# Fitting a nanobody to a helical face of a sugar transport protein

How does a binder grip a surface where oily and polar side chains sit side by side? Covering methionine or phenylalanine is usually favorable, but burying a neighboring serine or aspartate strips away water whose hydrogen bonds need replacing. That was the problem posed by our target, the lactose/cellobiose-specific IIA subunit of a Bacillota phosphotransferase system.

The target sequence: MEDIETLLMQIISYSGDCKSSCIEALDLFKEEDYSQANSKLESAYNSLLKAKKIHAKLLSESVDSSTMQISLFLVHAEDQMMSAETIITLVRKFLEIIKKEEGKSND

The starting nanobody: QVQLQESGGGLVQAGGSLRLSCAASGSDFSNALMGWYRQAPGKQREFVAISHGGNTFEAGSVKGRFTISRDNAKNTVYLQMNSLEPEDTAVYYCNVFIKAEQYWGQGTQVTVSA

Predicted starting complex, target first:
């Protein structure tokens, strides 16, 4: 049985893993290791999915309780997860744009 | 591998103070959550405080009396415990979340006598 603080820490940790994996993917792409860069993005996405699953459980439980308490720790977990989602979205778009520019210079 | 070394526990009279330390090694802790749980005899382990990204969060039962702080250069988290009460008697555990894995220290005993 896990208390709410443990679930919040897990959301934060999985969100951090997503962000770190995204940075690694950019480094691998800079080194032209595109296969490993994509693998790292998949790892980042899987970490975010784990954070989202825990978050969905918390939301479901809060709908069943009229006394759900908002704390700064909860707000911190929410902002870390949203930050991770924003970062992975942007990194995917950057990689799409860069691959399209490479195709144009392929003569 | 992650290693955690706790220190600073002991026996203190009610109203007194103690400072706990936990030094972490064996990984990159820049994104880690680092903090403290405690377990009193016959009770479940409970959250005390956590530090992440320059932010700190303390349990309501210790807020205002306990202060968590962190020295990132030393990978060390501290718990300053003031105005100690006999109800604070417990084994205090260092707790670290890194790369979605949770690590625990060996625990340090804090005993507060009336």
């Amino acid at each position: 049985m896990e208390d709410i603080e443990t679930l919040l820490m897990q959301i934060i940790s999985y969100s951090g893993d997503c962000k770190s994996s995204c940075i690694e993917a950019l480094d691998l792409f800079k080194e032209e290791d595109y296969s490993q860069a994509n693998s790292k993005l998949e790892s980042a996405y899987n970490s975010l999915l784990k954070a989202k699953k825990i978050h969905a459980k918390l939301l479901s439980e809060s709908v069943d309780s009229s006394t759900m308490q908002i704390s700064l720790f909860l707000v911190h977990a929410e902002d870390q997860m949203m930050s991770a989602e924003t970062i992975i979205t942007l990194v995917r778009k950057f990689l799409e744009i860069i691959k399209k520019e490479e195709g144009k210079s392929n003569d | 591998q992650v290693q955690l070394q706790e220190s600073g526990g002991g026996l203190v009279q009610a109203g007194g103070s103690l400072r706990l330390s936990c030094a972490a090694s064996g990984s990159d802790f820049s994104n880690a959550l680092m903090g403290w749980y405690r377990q009193a005899p016959g009770k479940q382990r409970e959250f005390v405080a956590i530090s992440h990204g320059g932010n700190t969060f303390e349990a309501g039962s210790v807020k205002g009396r306990f202060t968590i702080s962190r020295d990132n250069a030393k990978n060390t988290v501290y718990l300053q415990m003031n105005s100690l009460e006999p109800e604070d008697t417990a084994v205090y555990y260092c707790n670290v979340f890194i790369k979605a894995e949770q690590y625990w220290g060996q625990g340090t005993q804090v005993t507060v006598s009336a």

All structures and effects of edits were computed, not measured. Each mutant was made by editing the best design so far, and numbering runs sequentially along each chain, without an antibody scheme.

## 1. A100G

Let us begin in the binder's CDR3 loop, where A100 touched target Y14 and made backbone hydrogen bonds to S13 and D17. With A100G, predicted affinity was similar, and the edit was not kept. Glycine preserved the hydrogen bonds but lost Y14, suggesting that the methyl group contributed little on balance.

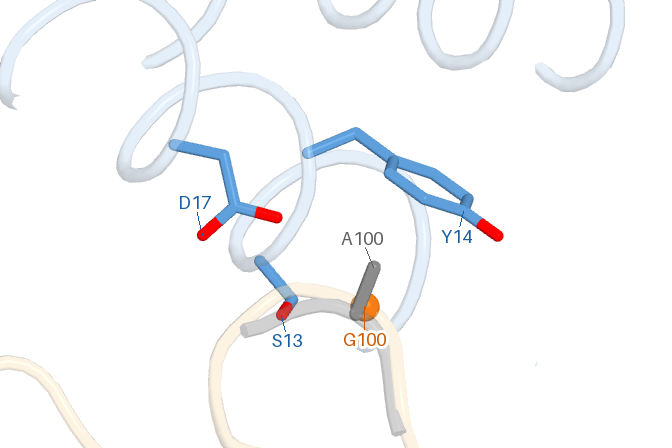
A100G beside target S13, Y14 and D17, with the old side chain in gray, the new residue in orange and the target in blue. Throughout, dashed lines are the polar contacts of just the one model drawn; the text counts only contacts that most of the models share.

## 2. N55F

In CDR2, binder N55 only grazed target H76. The N55F mutant was predicted to outperform the starting nanobody and became the best design so far. Phenylalanine lay against target L72, F73 and H76, while binder F57 traded L72 and H76 for target S71. A flat, nonpolar ring of this size probably suited the patch.

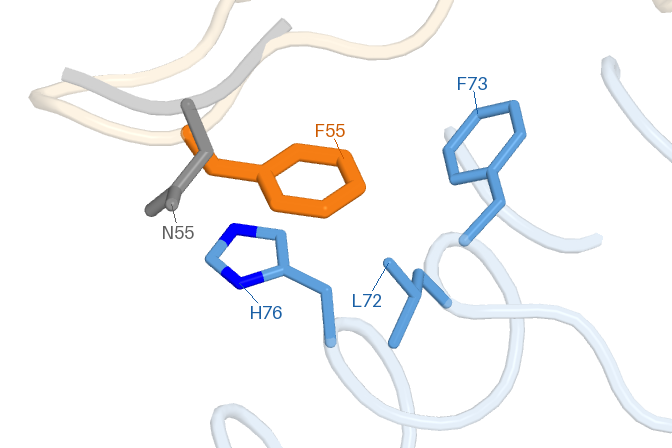
N55F beside target L72, F73 and H76.

## 3. F97Q

Back in CDR3, binder F97 rested on target M9 and Q10. In the prediction, F97Q impaired recognition of the target, so phenylalanine stayed. Glutamine merely brushed target M9 and S13; its polar amide was likely a poor cover for methionine.

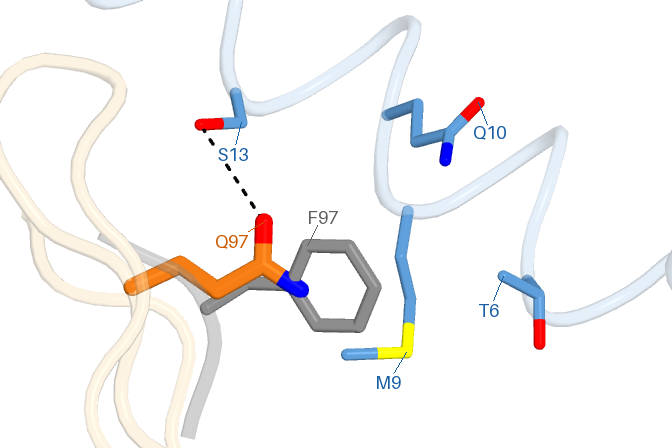
F97Q with target T6, M9, Q10 and S13.

## 4. L33R+I50P+F55I+K99P

These edits spanned all the CDR loops. Binder L33 had contacted target M9, I12 and S13; I50 met M9 and F73; F55 covered L72, F73 and H76; and K99 skimmed S13 and D17. Modelled binding decreased sharply, and the mutant was dropped. It could not be placed reliably, so contacts offer no explanation, although a buried charge or backbone strain from proline is plausible.

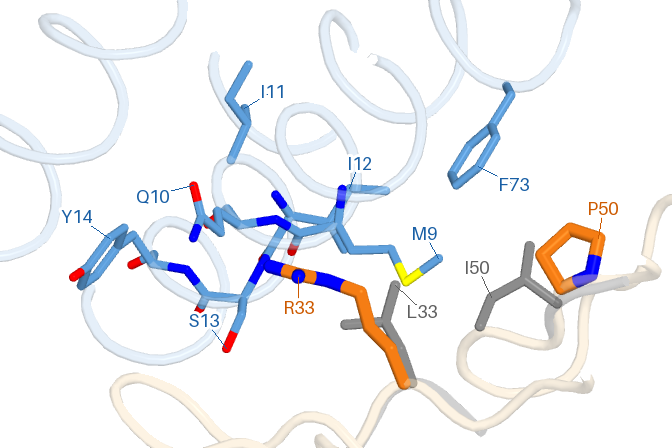
L33R+I50P laid onto the earlier design's pose, near target M9, I12, S13 and F73.

## 5. L33Y+H52F+F55N+F57R

Here binder L33 and F55 changed along with H52, which hydrogen-bonded to target H76 and touched I12 and Q80, and binder F57, which met target S71 and F73. Predicted affinity weakened greatly, and nothing was retained. No dependable arrangement emerged. Undoing N55F probably hurt, but we cannot apportion the blame.

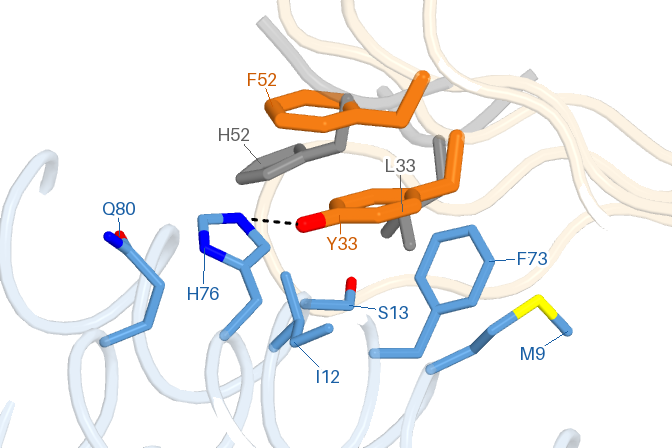
L33Y+H52F near target M9, I12, H76 and Q80.

## 6. F55Y

What about adding just a hydroxyl to binder F55, over target L72, F73 and H76? The computed hold was looser, and F55 remained. Tyrosine hydrogen-bonded to the backbone of target L72 and F73 and still leaned on L72 and H76, but lost its packing against F73. The new bonds apparently did not repay that loss and the cost of dehydrating the hydroxyl.

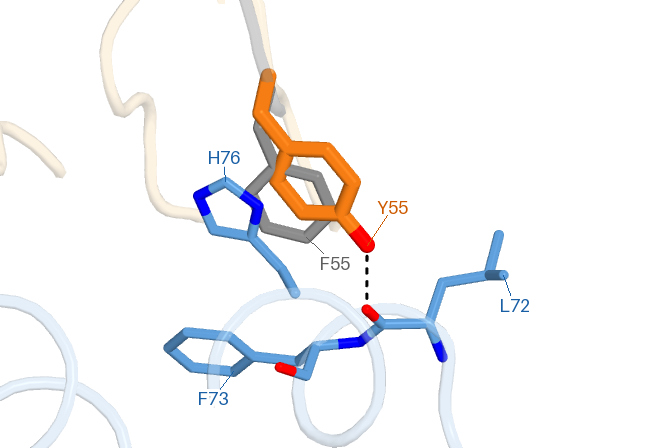
F55Y with target L72, F73 and H76.

## 7. Q102K

Binder Q102, in CDR3, had no consistent partner on the target. With Q102K, expected affinity was about the same, so the edit was set aside. Lysine formed a hydrogen bond to target T6, perhaps worth little more than the bonds to water it replaced.

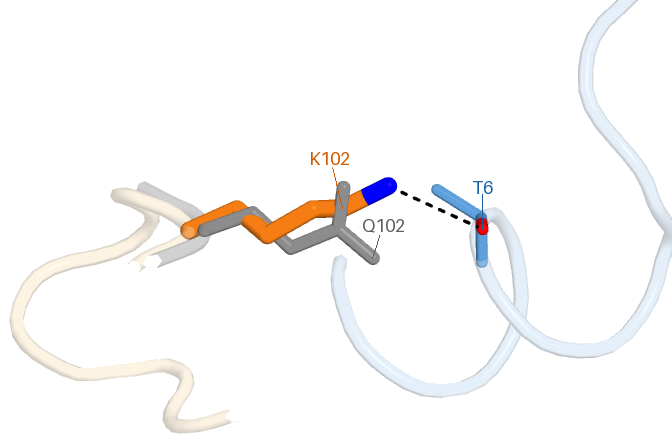
Q102K beside target T6.

## 8. Q102Y

The same unengaged binder glutamine next became tyrosine. This mutant was predicted to underperform the best design so far and was discarded. The ring made only glancing contact with target T6 and Q10, which does not by itself explain the decline.

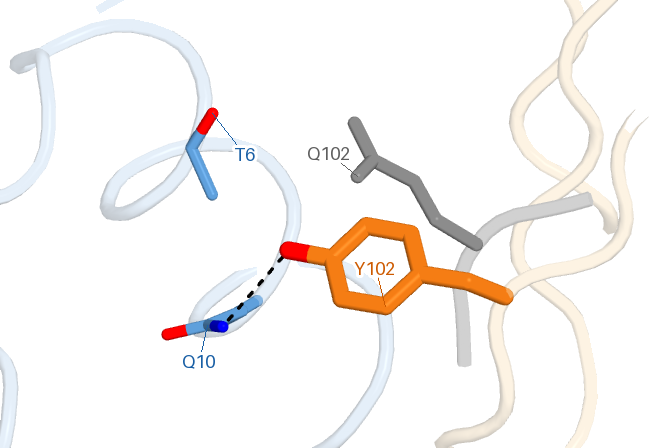
Q102Y beside target T6 and Q10.

## 9. L33V+F97V+A100G+Q102K

Before these edits, binder L33 touched target M9, I12 and S13, and binder F97 covered M9 and Q10. Binder A100 met target Y14 and hydrogen-bonded to S13, while Q102 had no partner. Together the edits enhanced predicted recognition, and all were carried forward in the new best design so far.

On the binder, V33 retained target M9 and I12, V97 retained M9 and Q10, and the G100 backbone bonded to Q10 and S13. Binder K102 lay against target T6 and formed a salt bridge with E2, while framework Y37 gained packing and a hydrogen bond with target D3. Smaller side chains may have let the binder settle toward these acidic residues, though no single edit can claim the gain.

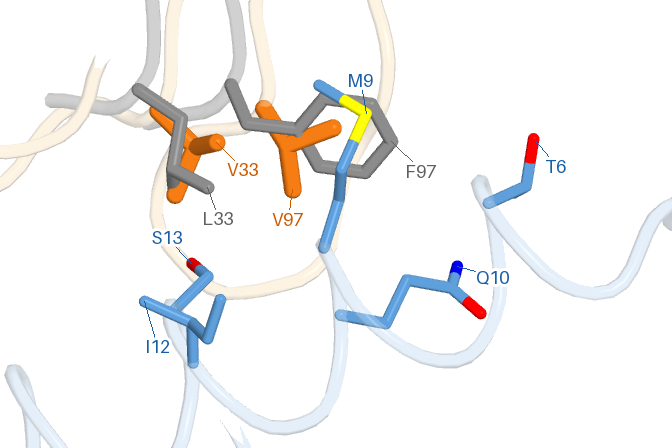
L33V+F97V with target T6, M9, Q10, I12 and S13.

## 10. F55W

Now consider a larger ring in place of binder F55, which still sat on target L72, F73 and H76. F55W decreased modelled binding and was not adopted. Tryptophan kept F73 and H76 but lost L72, although binder V33 and V97 both picked up target S13. Shape seemingly mattered more than ring area.

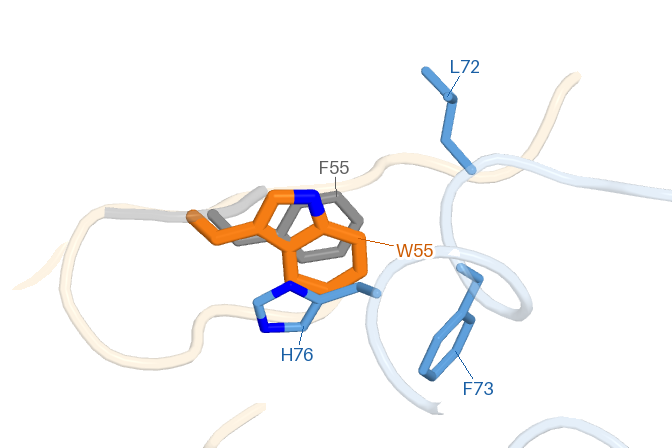
F55W beside target L72, F73 and H76.

## 11. F55L

Leucine offered that same target patch a hydrophobic side chain without the ring of binder F55. Predicted affinity fell steeply, and phenylalanine stayed. Leucine reached only target H76; elsewhere, binder H52 gained packing with H76 and binder Y37 lost packing with target D3. Hydrophobicity alone was apparently insufficient without the ring's reach.

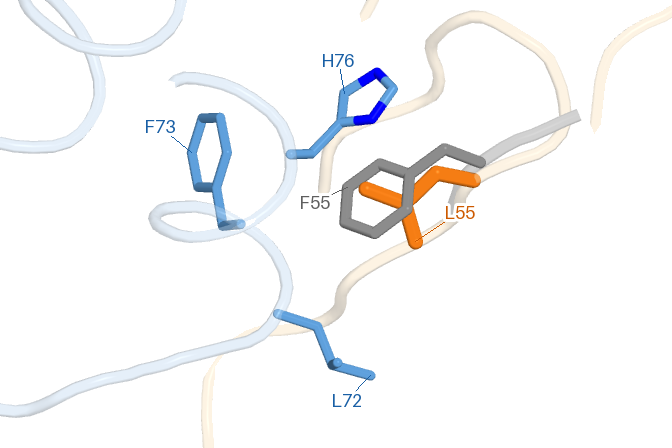
F55L with target L72, F73 and H76.

## 12. H52Y

Also in CDR2, binder H52 sat against target I12 and Q80 and hydrogen-bonded to H76. With H52Y, the predicted grip loosened, so histidine was kept. Tyrosine retained only I12. New contacts elsewhere, with target T6, M9 and S13, presumably could not make up for losing the smaller ring's polar partners.

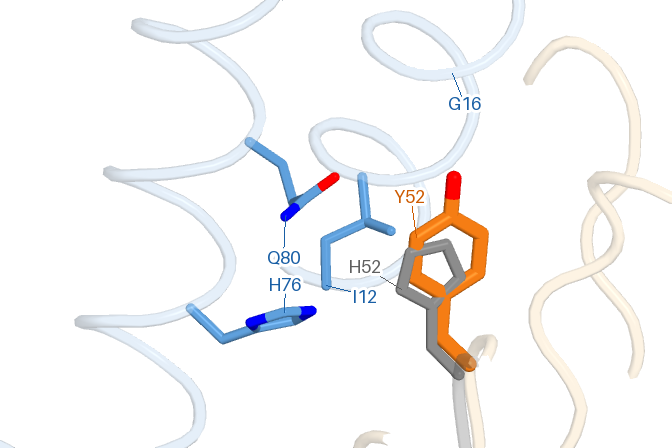
H52Y among target I12, G16, H76 and Q80.

## 13. I50F+F57L+K99L+G100V

Binder I50 had touched target M9 and F73, and binder F57 spanned S71, L72 and F73. Binder K99 rested on target D17 with a backbone bond to S13, while the G100 backbone bonded to Q10 and S13. This mutant's computed affinity was far lower, and it was rejected.

Binder F50 left target M9 while gaining I12 and H76, and binder L57 lost S71. Binder L99 and V100 reached target Y14, with V100 giving up S13. Unedited binder F55 lost target F73, and Y37 lost its T6 hydrogen bond and D3 packing. Added bulk may have displaced these neighbors, but no one edit can be singled out.

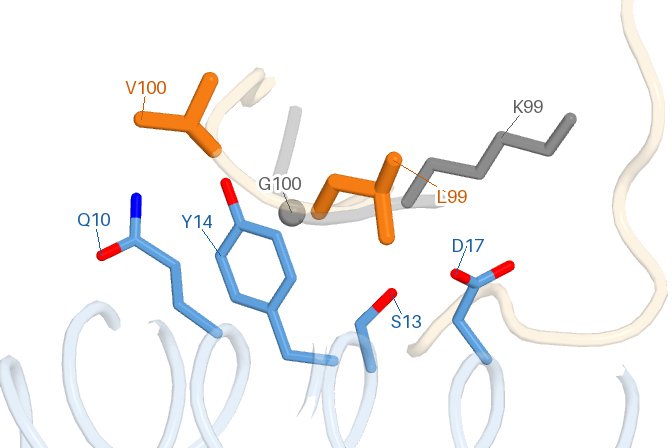
K99L+G100V beside target Q10, S13, Y14 and D17.

## 14. F55T

Small, polar threonine then replaced binder F55 over target L72, F73 and H76. The mutant was predicted to perform far worse and was dropped. Threonine touched only H76, and binder F57 shifted from target S71 to H76. Like leucine, threonine was probably too short to span the patch.

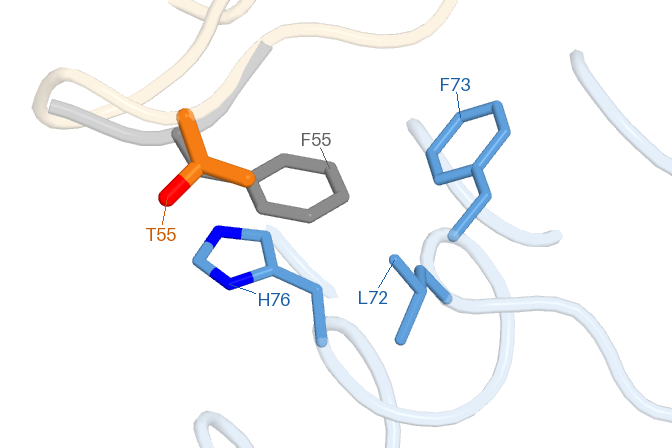
F55T beside target L72, F73 and H76.

## 15. H52N+F55L+F57L+N95Y

Binder H52, F55 and F57 together covered target I12, S71, L72, F73, H76 and Q80, while binder N95 grazed M9. Replacing them severely impaired predicted recognition, and none of the edits survived. The placement was too uncertain to read contacts from. F55L had been costly alone, making it a likely contributor.

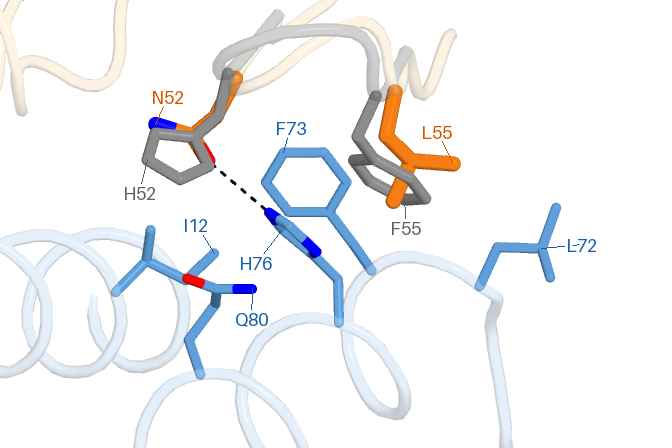
H52N+F55L near target I12, L72, F73, H76 and Q80.

## 16. F57Y+N95F+V97I+G100I

Binder F57 had lain along target S71, L72 and F73. In CDR3, N95 brushed target M9, V97 met M9 and Q10, and G100 bonded to Q10 and S13. The combined edits decreased modelled binding and were not kept.

Binder F95 settled against target M9, but binder Y57 lost L72, I97 lost Q10, and I100 exchanged its backbone bonds for contact with target Y14. Elsewhere, hydrogen bonds to target D3 and S20 vanished, and binder V33 lost I12. The larger side chains may collectively have propped the surfaces apart.

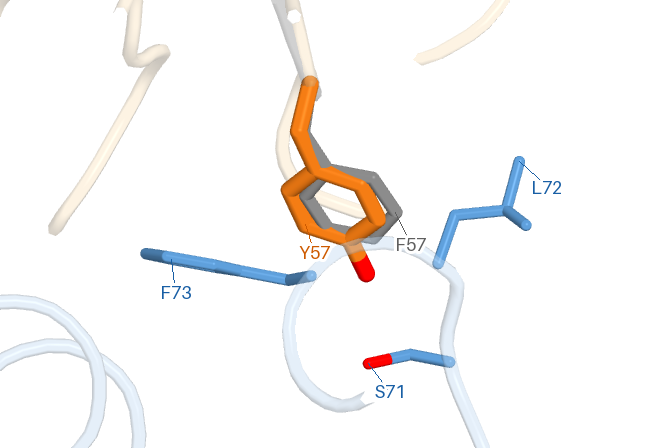
F57Y beside target S71, L72 and F73.

## What this target wants from a binder

The overall best was mutant 9, carrying L33V+N55F+F97V+A100G+Q102K. It was predicted to bind far better than the starting nanobody, with a confidently modelled interface.

Its sequence: QVQLQESGGGLVQAGGSLRLSCAASGSDFSNAVMGWYRQAPGKQREFVAISHGGFTFEAGSVKGRFTISRDNAKNTVYLQMNSLEPEDTAVYYCNVVIKGEKYWGQGTQVTVSA

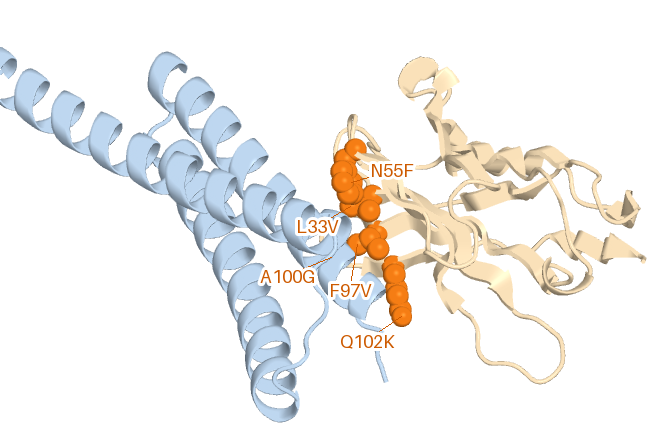
The final complex, with the target in pale blue, the binder in pale orange and side chains that differ from the start as orange spheres.

Most clearly, the predictions favor phenylalanine at binder position 55, across target L72, F73 and H76. Beside it, they favor histidine at 52, hydrogen-bonded to target H76. Binder I50 and F57 complete this region, although neither was edited alone.

Around target M9, they favor nonpolar cover from binder positions 33 and 97. Valines served in combination with G100, whose backbone bonded to the target helix, and K102, which paired with target E2. Binder N31 and Y37 supplied further hydrogen bonds.

The predictions argue against shortening, enlarging or hydroxylating F55, and against glutamine at 97 or tyrosine at 52 or 102. Combinations that added bulk at 33, 50, 95 or 100 also fared poorly, though their individual effects remain unresolved.